A proline at the surface of the bacterial RNA-binding protein KhpA, flanked by a histidine and a glutamate, marks the site that this nanobody is modelled to cover.

KhpA sequence: MKDTLLYILTHIVDHPEAIEIVEQTDNERIIYLLTVAQEDMGKVIGKQGRIIRALRDLVKLMAAKEHTYVDIVLKEDEPIAQPTS

Starting nanobody: EVQLLESGGGEVQPGGSLRLSCAASGFTDRLGVMSWYRQAPGKQREWVSTILGPGNTKYAESVKGRFTISRDNAKNTLYLQMSSLRAEDTAVYYCAKAILIDRGGVSYFETYWGQGTLVTVKP

Structure prediction before any mutation:
């Protein structure tokens, strides 16, 4: 999962050498914290979030085959918890 | 022991061409993220170009259309074909290779540098 994510990111961004992926493992969940160069943030998110959403969908599909839950968080773009109600 | 050895620098007239080479040795991966940087006297090192694979190349705006990055996998050699050279292209040119490091759940790149080769474009 991490290797696939890294491979795709290196082909999307202009500064692949600035990529960092931190894997945080909970009991039943993996969180990938992504750092990219500031000028590459827009490329990773994509128009209307289409790229980051596709990346999340891909890794979630891969994780389902291994009976694990996964998420991706951009380090400098981590959302504040939304008011859902 | 990993090494990056640049060659091909020299003096050239404005509008001229040069081809820089960087021989890579001792690396366990055959194809990493490879780049050219340059540093003019008294200035900060600046990014020039990066190659990830065939058809996957990136260029700084200042060199786009004039420089071409390529590599020969059989020779483990990175190239920079420079054309339409200008006085502002005068600099020491450095080859760089970024190697993926996976340590303790953190994946990041560690960059190795060559010694540099001087390109001088005569006024």

All structures here are computer models, and every effect on binding is predicted from them rather than measured. Numbering runs sequentially along each chain, not by an antibody scheme.

The proline is target P16, met at the start by binder V33, L52 and F109. The site also includes a helix bearing K2, D3, L6, T10 and H11, and a strand from E20 to E23 that pairs with the binder's CDR3 backbone. Each candidate is built on, and compared with, the best design so far, called the template.

## Candidate 1: D29S and V106I

With D29S in CDR1 and V106I in CDR3, the nanobody is predicted to bind more weakly. Position 29 has no lasting target contact in either form. V106 lies against target E20 and V22, whereas the larger isoleucine keeps only V22. That loss may contribute, but the two swaps are not separated, and the template stays.

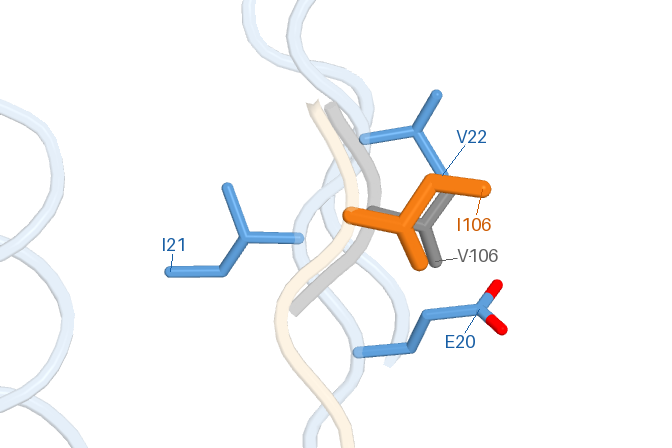
V106I beside target E20, I21 and V22, with the old side chain gray, the new one orange and target residues blue. Only one of the repeated predictions is pictured each time, with dashes for its possible hydrogen bonds; the discussion ignores those that don't recur across predictions.

## Candidate 2: D102E and S107T

The CDR3 swaps D102E and S107T are predicted to boost binding. The longer glutamate keeps the salt bridge to target K2, though it approaches the like charge of target D3. Threonine retains serine's hydrogen bond to K2 and backbone pairing with target I21, but no longer rests against K2. These contacts do not explain the gain. Both swaps enter the template.

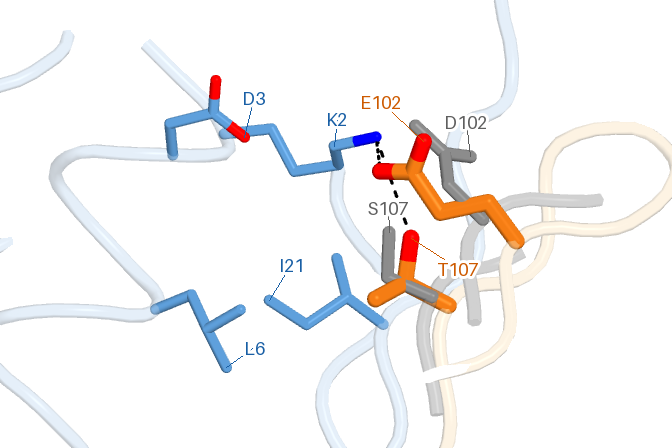
D102E and S107T with target K2, D3, L6 and I21.

## Candidate 3: V33A and F109P

Combining V33A in CDR1 with F109P in CDR3 is computed to be strongly unfavorable. In the template, both residues touch target P16, and F109 also reaches E17. The variant cannot be placed reliably on KhpA. Smaller side chains probably uncover P16, and proline may also distort CDR3.

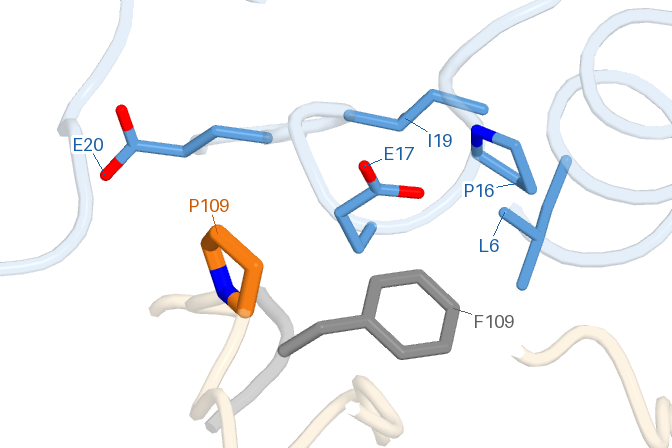
F109P near target L6, P16 and E17.

## Candidate 4: T50Y and K58I

T50Y and K58I, both in CDR2, are predicted to diminish binding sharply. T50 sits against target P16, while K58 lies along target V13 and D14 and hydrogen-bonds to the V13 backbone. No dependable complex emerges for the variant. Tyrosine may be too bulky here, and isoleucine's side chain cannot donate a hydrogen bond.

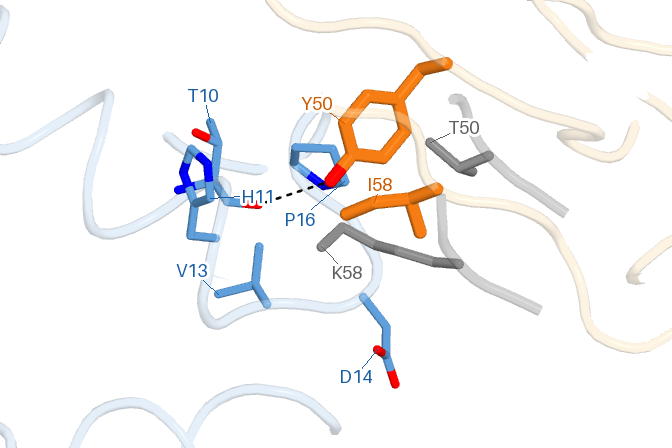
T50Y and K58I alongside target V13, D14 and P16.

## Candidate 5: L100S and T107A

A nanobody carrying L100S and T107A in CDR3 is predicted to bind far more weakly. L100 normally makes a hydrophobic contact with target L6, and T107 hydrogen-bonds to target K2. Serine is small and polar, and alanine has no hydroxyl, so both interactions plausibly suffer, although the variant's position is too uncertain to tell.

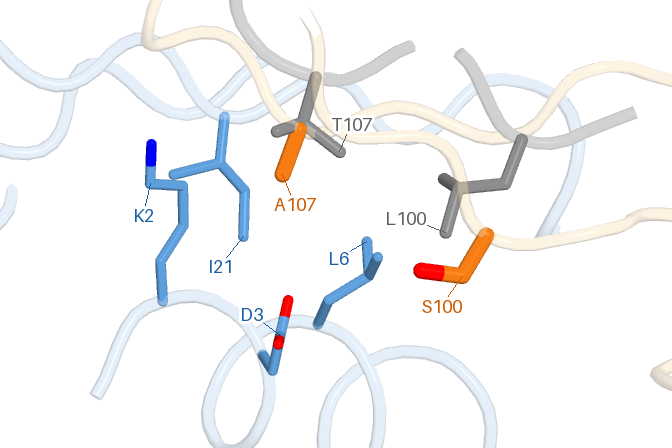
L100S and T107A with target K2, L6 and I21.

## Candidate 6: F109Y and T111V

The CDR3 pair F109Y and T111V is computed to be highly unfavorable. F109 covers target P16 and E17, while T111 only grazes E17. Modest as the swaps look, they leave no trustworthy binding geometry. Tyrosine's added hydroxyl may lack room or a partner, though valine could also disturb the loop.

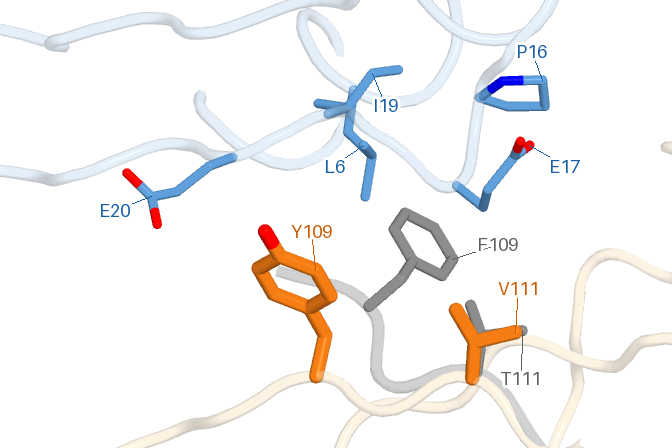
F109Y and T111V laid onto the template's pose, near target P16, E17 and I19.

## Candidate 7: E102V and T107S

Making E102V and T107S in CDR3 is predicted to diminish binding greatly. Valine loses the salt bridge and merely brushes target K2, while serine keeps the hydrogen bonds to target K2 and I21. This candidate differs from the starting design only at 102, yet falls further behind the template, which points to the missing negative charge.

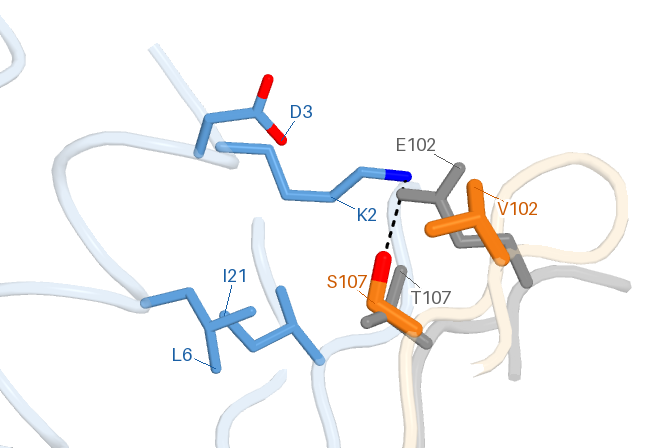
E102V and T107S facing target K2, D3 and I21.

## Candidate 8: L100A and T111D

With L100A and T111D in CDR3, the design is predicted to bind much more weakly. Its placement on the target is unresolved. Alanine is probably too short to replace leucine against target L6, and aspartate puts a negative charge where threonine skims target E17. Either could be costly.

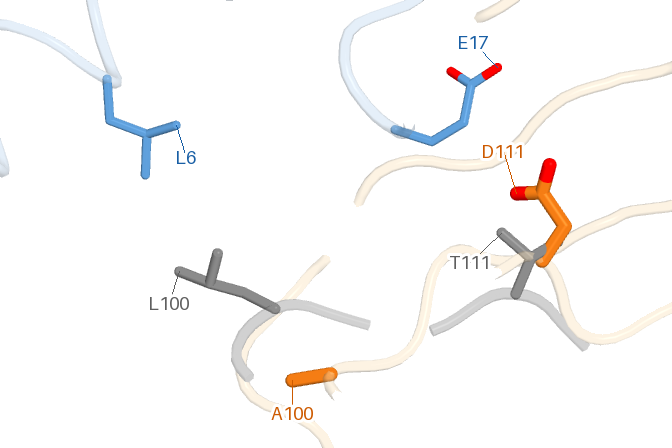
L100A and T111D superimposed on the template's pose, with target L6 and E17.

## Candidate 9: L100P and T107S

Together, the CDR3 swaps L100P and T107S are computed to be very unfavorable. No reliable complex is available, but serine at 107 has already preserved the bonds to target K2 and I21 in other designs. Suspicion therefore falls on proline, which removes the leucine that meets target L6 and constrains the backbone.

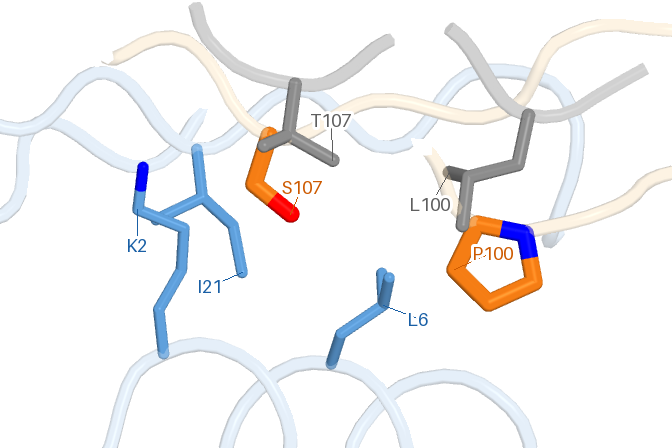
L100P and T107S beside target K2, L6 and I21.

## Candidate 10: P54D and V106I

Given P54D in CDR2 and V106I in CDR3, the nanobody is predicted to bind more tightly. P54 has no persistent partner, whereas aspartate, a good acceptor, hydrogen-bonds to target H11. Nearby, binder L52 gains contact with H11, and binder K58 bonds to its backbone. I106 touches target E20 and V22, just as valine does.

The new contacts suggest that P54D drives the gain, especially since V106I also appears in the first candidate, but neither swap is tested alone. Both join the template.

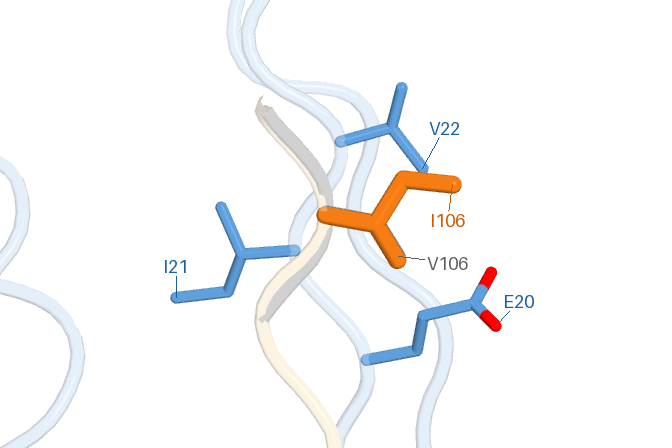
V106I against target E20, I21 and V22.

## Candidate 11: T50K and A98N

T50K in CDR2 and A98N in CDR3 are predicted to diminish binding severely. The template's small side chains fit against the target, T50 at P16 and A98 at E17. The variant finds no convincing fit, perhaps because larger polar groups crowd this patch and are costly to bury.

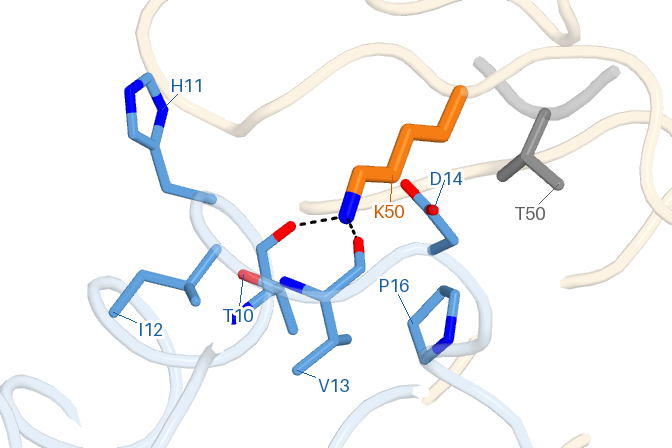
T50K near target T10, H11, D14 and P16.

## Candidate 12: A98D and T107V

Pairing A98D with T107V in CDR3 is computed to be strongly unfavorable. Without a credible model of the complex, the template must supply the clues. Aspartate would bring a like charge to target E17, where alanine now sits. Valine mimics threonine's shape but lacks a hydroxyl to bond with target K2.

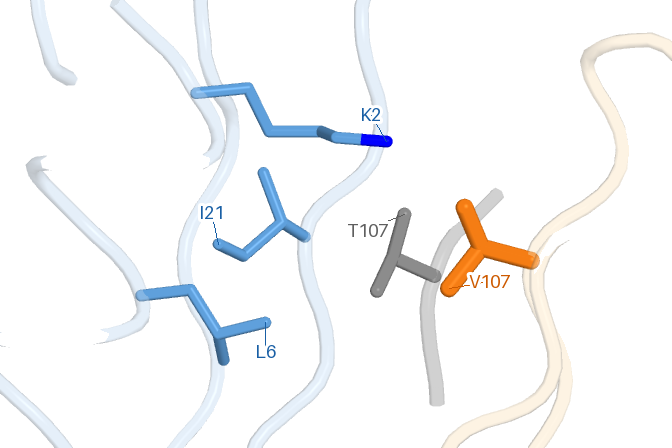
T107V laid onto the template's pose, with target K2, L6 and I21.

## Candidate 13: R30S and K58T

The variant with R30S in CDR1 and K58T in CDR2 is predicted to bind far more weakly. In the template, R30 forms a salt bridge with target D3. K58 hydrogen-bonds to the backbone of target T10, H11 and V13, and lies across V13, D14 and P16. Short, neutral replacements probably cannot reach these partners, though the new arrangement is uncertain.

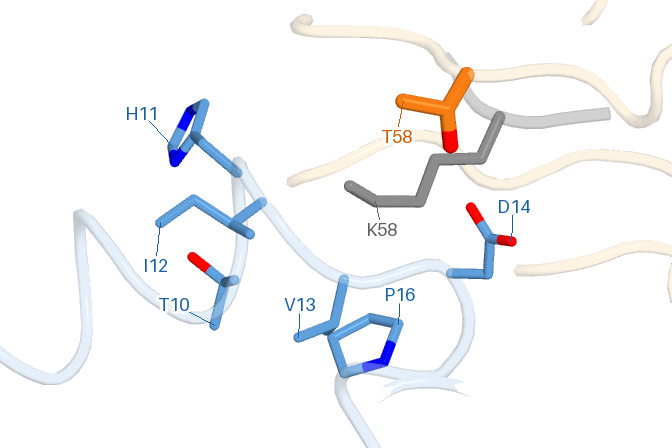
K58T with target T10, H11, V13, D14 and P16.

## Candidate 14: T50W and K58M

In CDR2, T50W plus K58M is predicted to diminish binding steeply. The models settle on no dependable orientation. Tryptophan likely overfills threonine's space beside target P16. Methionine approaches lysine's length but lacks the ammonium group that bonds to the target backbone. As in candidate 4, the two effects cannot be disentangled.

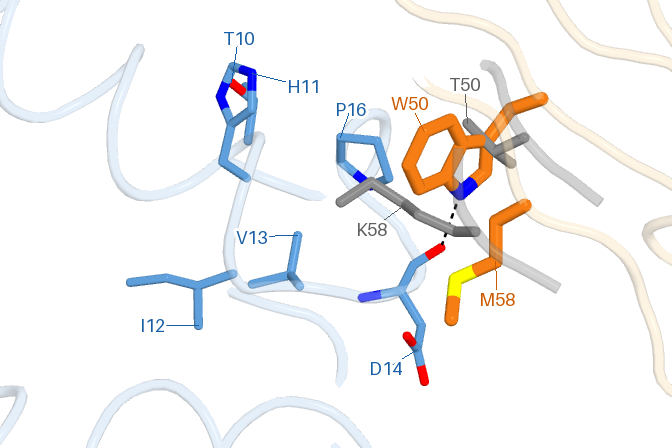
T50W and K58M next to target T10, H11, V13 and P16.

## Candidate 15: V33F and L52W

Introducing V33F in CDR1 and L52W in CDR2 is computed to be highly unfavorable. F33 keeps target P16 and adds E17, while W52 keeps leucine's contacts with target T10 and H11. Binder K58 even gains a salt bridge to target D14, and binder F109 reaches T10.

However, framework Y37 loses its hydrogen bond to E17, and framework W47 leaves target D14 and H15. The larger rings may prop the framework away, at a cost the added contacts do not repay.

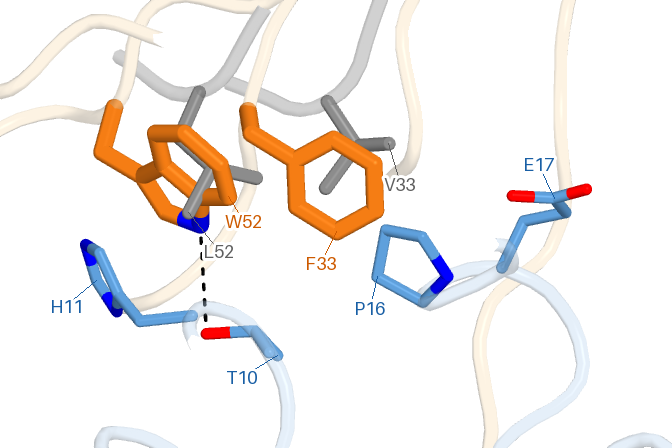
V33F and L52W against target T10, H11, P16 and E17.

## Candidate 16: V33I and T107S

V33I in CDR1 and T107S in CDR3 leave predicted binding essentially unchanged. Isoleucine rests on target P16 as valine does, and serine preserves the hydrogen bonds to target K2 and I21. Binder F109 picks up target L6 without evident benefit. These conservative swaps appear tolerated, but neither is carried forward.

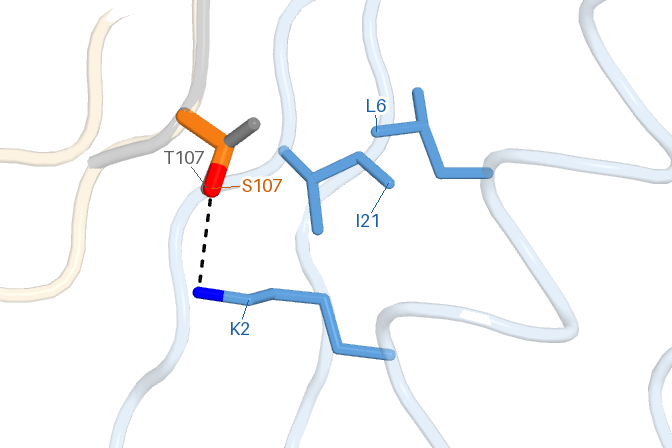
T107S beside target K2, L6 and I21.

## Candidate 17: A98N and F109R

With A98N and F109R in CDR3, the nanobody is predicted to bind much more weakly. It also sits differently on KhpA. Position 98 loses target E17. R109 leaves the P16 patch for target L33, V73 and the like-charged K75, hydrogen-bonding to T35 and pairing with the backbone of L74 and E76. The move suggests that the original patch accommodates this polar pair poorly.

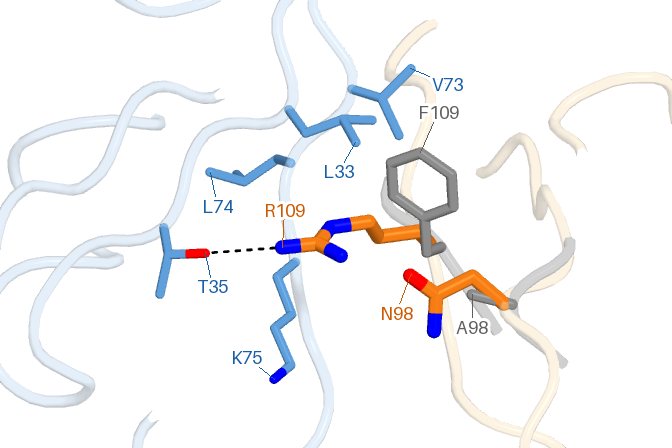
A98N and F109R, with the template laid onto the new pose, near target L33, T35, V73, L74 and K75.

## What KhpA asks of a binder

The best design is candidate 10, which carries P54D, D102E, V106I and S107T. It is predicted to bind far more tightly than the start, with a confidently modelled interface.

Final nanobody: EVQLLESGGGEVQPGGSLRLSCAASGFTDRLGVMSWYRQAPGKQREWVSTILGDGNTKYAESVKGRFTISRDNAKNTLYLQMSSLRAEDTAVYYCAKAILIERGGITYFETYWGQGTLVTVKP

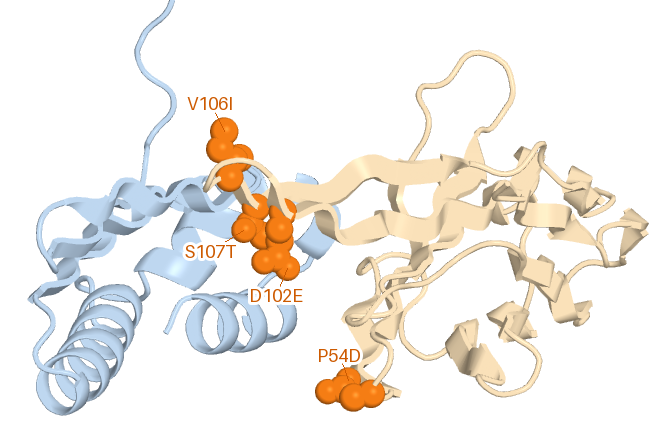
The final complex, with KhpA pale blue, the nanobody pale orange and side chains that differ from the start as orange spheres.

Around target P16 and E17, the predictions favor a close fit: binder valine or isoleucine at 33, small residues at 50 and 98, and phenylalanine at 109, with framework Y37 and W47 still in contact. Along the target strand, they favor backbone pairing through binder 105 and 107, with I106 and Y108 lying alongside.

At the helix and the following loop, they favor complementary chemistry. Target K2 takes an acid at binder 102 and a hydroxyl at 107, D3 takes arginine at 30, and L6 takes leucine at 100. Target H11 takes an acceptor at 54, and the neighboring backbone takes lysine at 58.

Because the swaps come in pairs, these individual preferences remain inferences. Overall, the predictions argue against crowding the proline patch with bulky or charged groups, placing acids beside target E17, putting proline at binder 100 or 109, and trimming the side chains that reach the helix.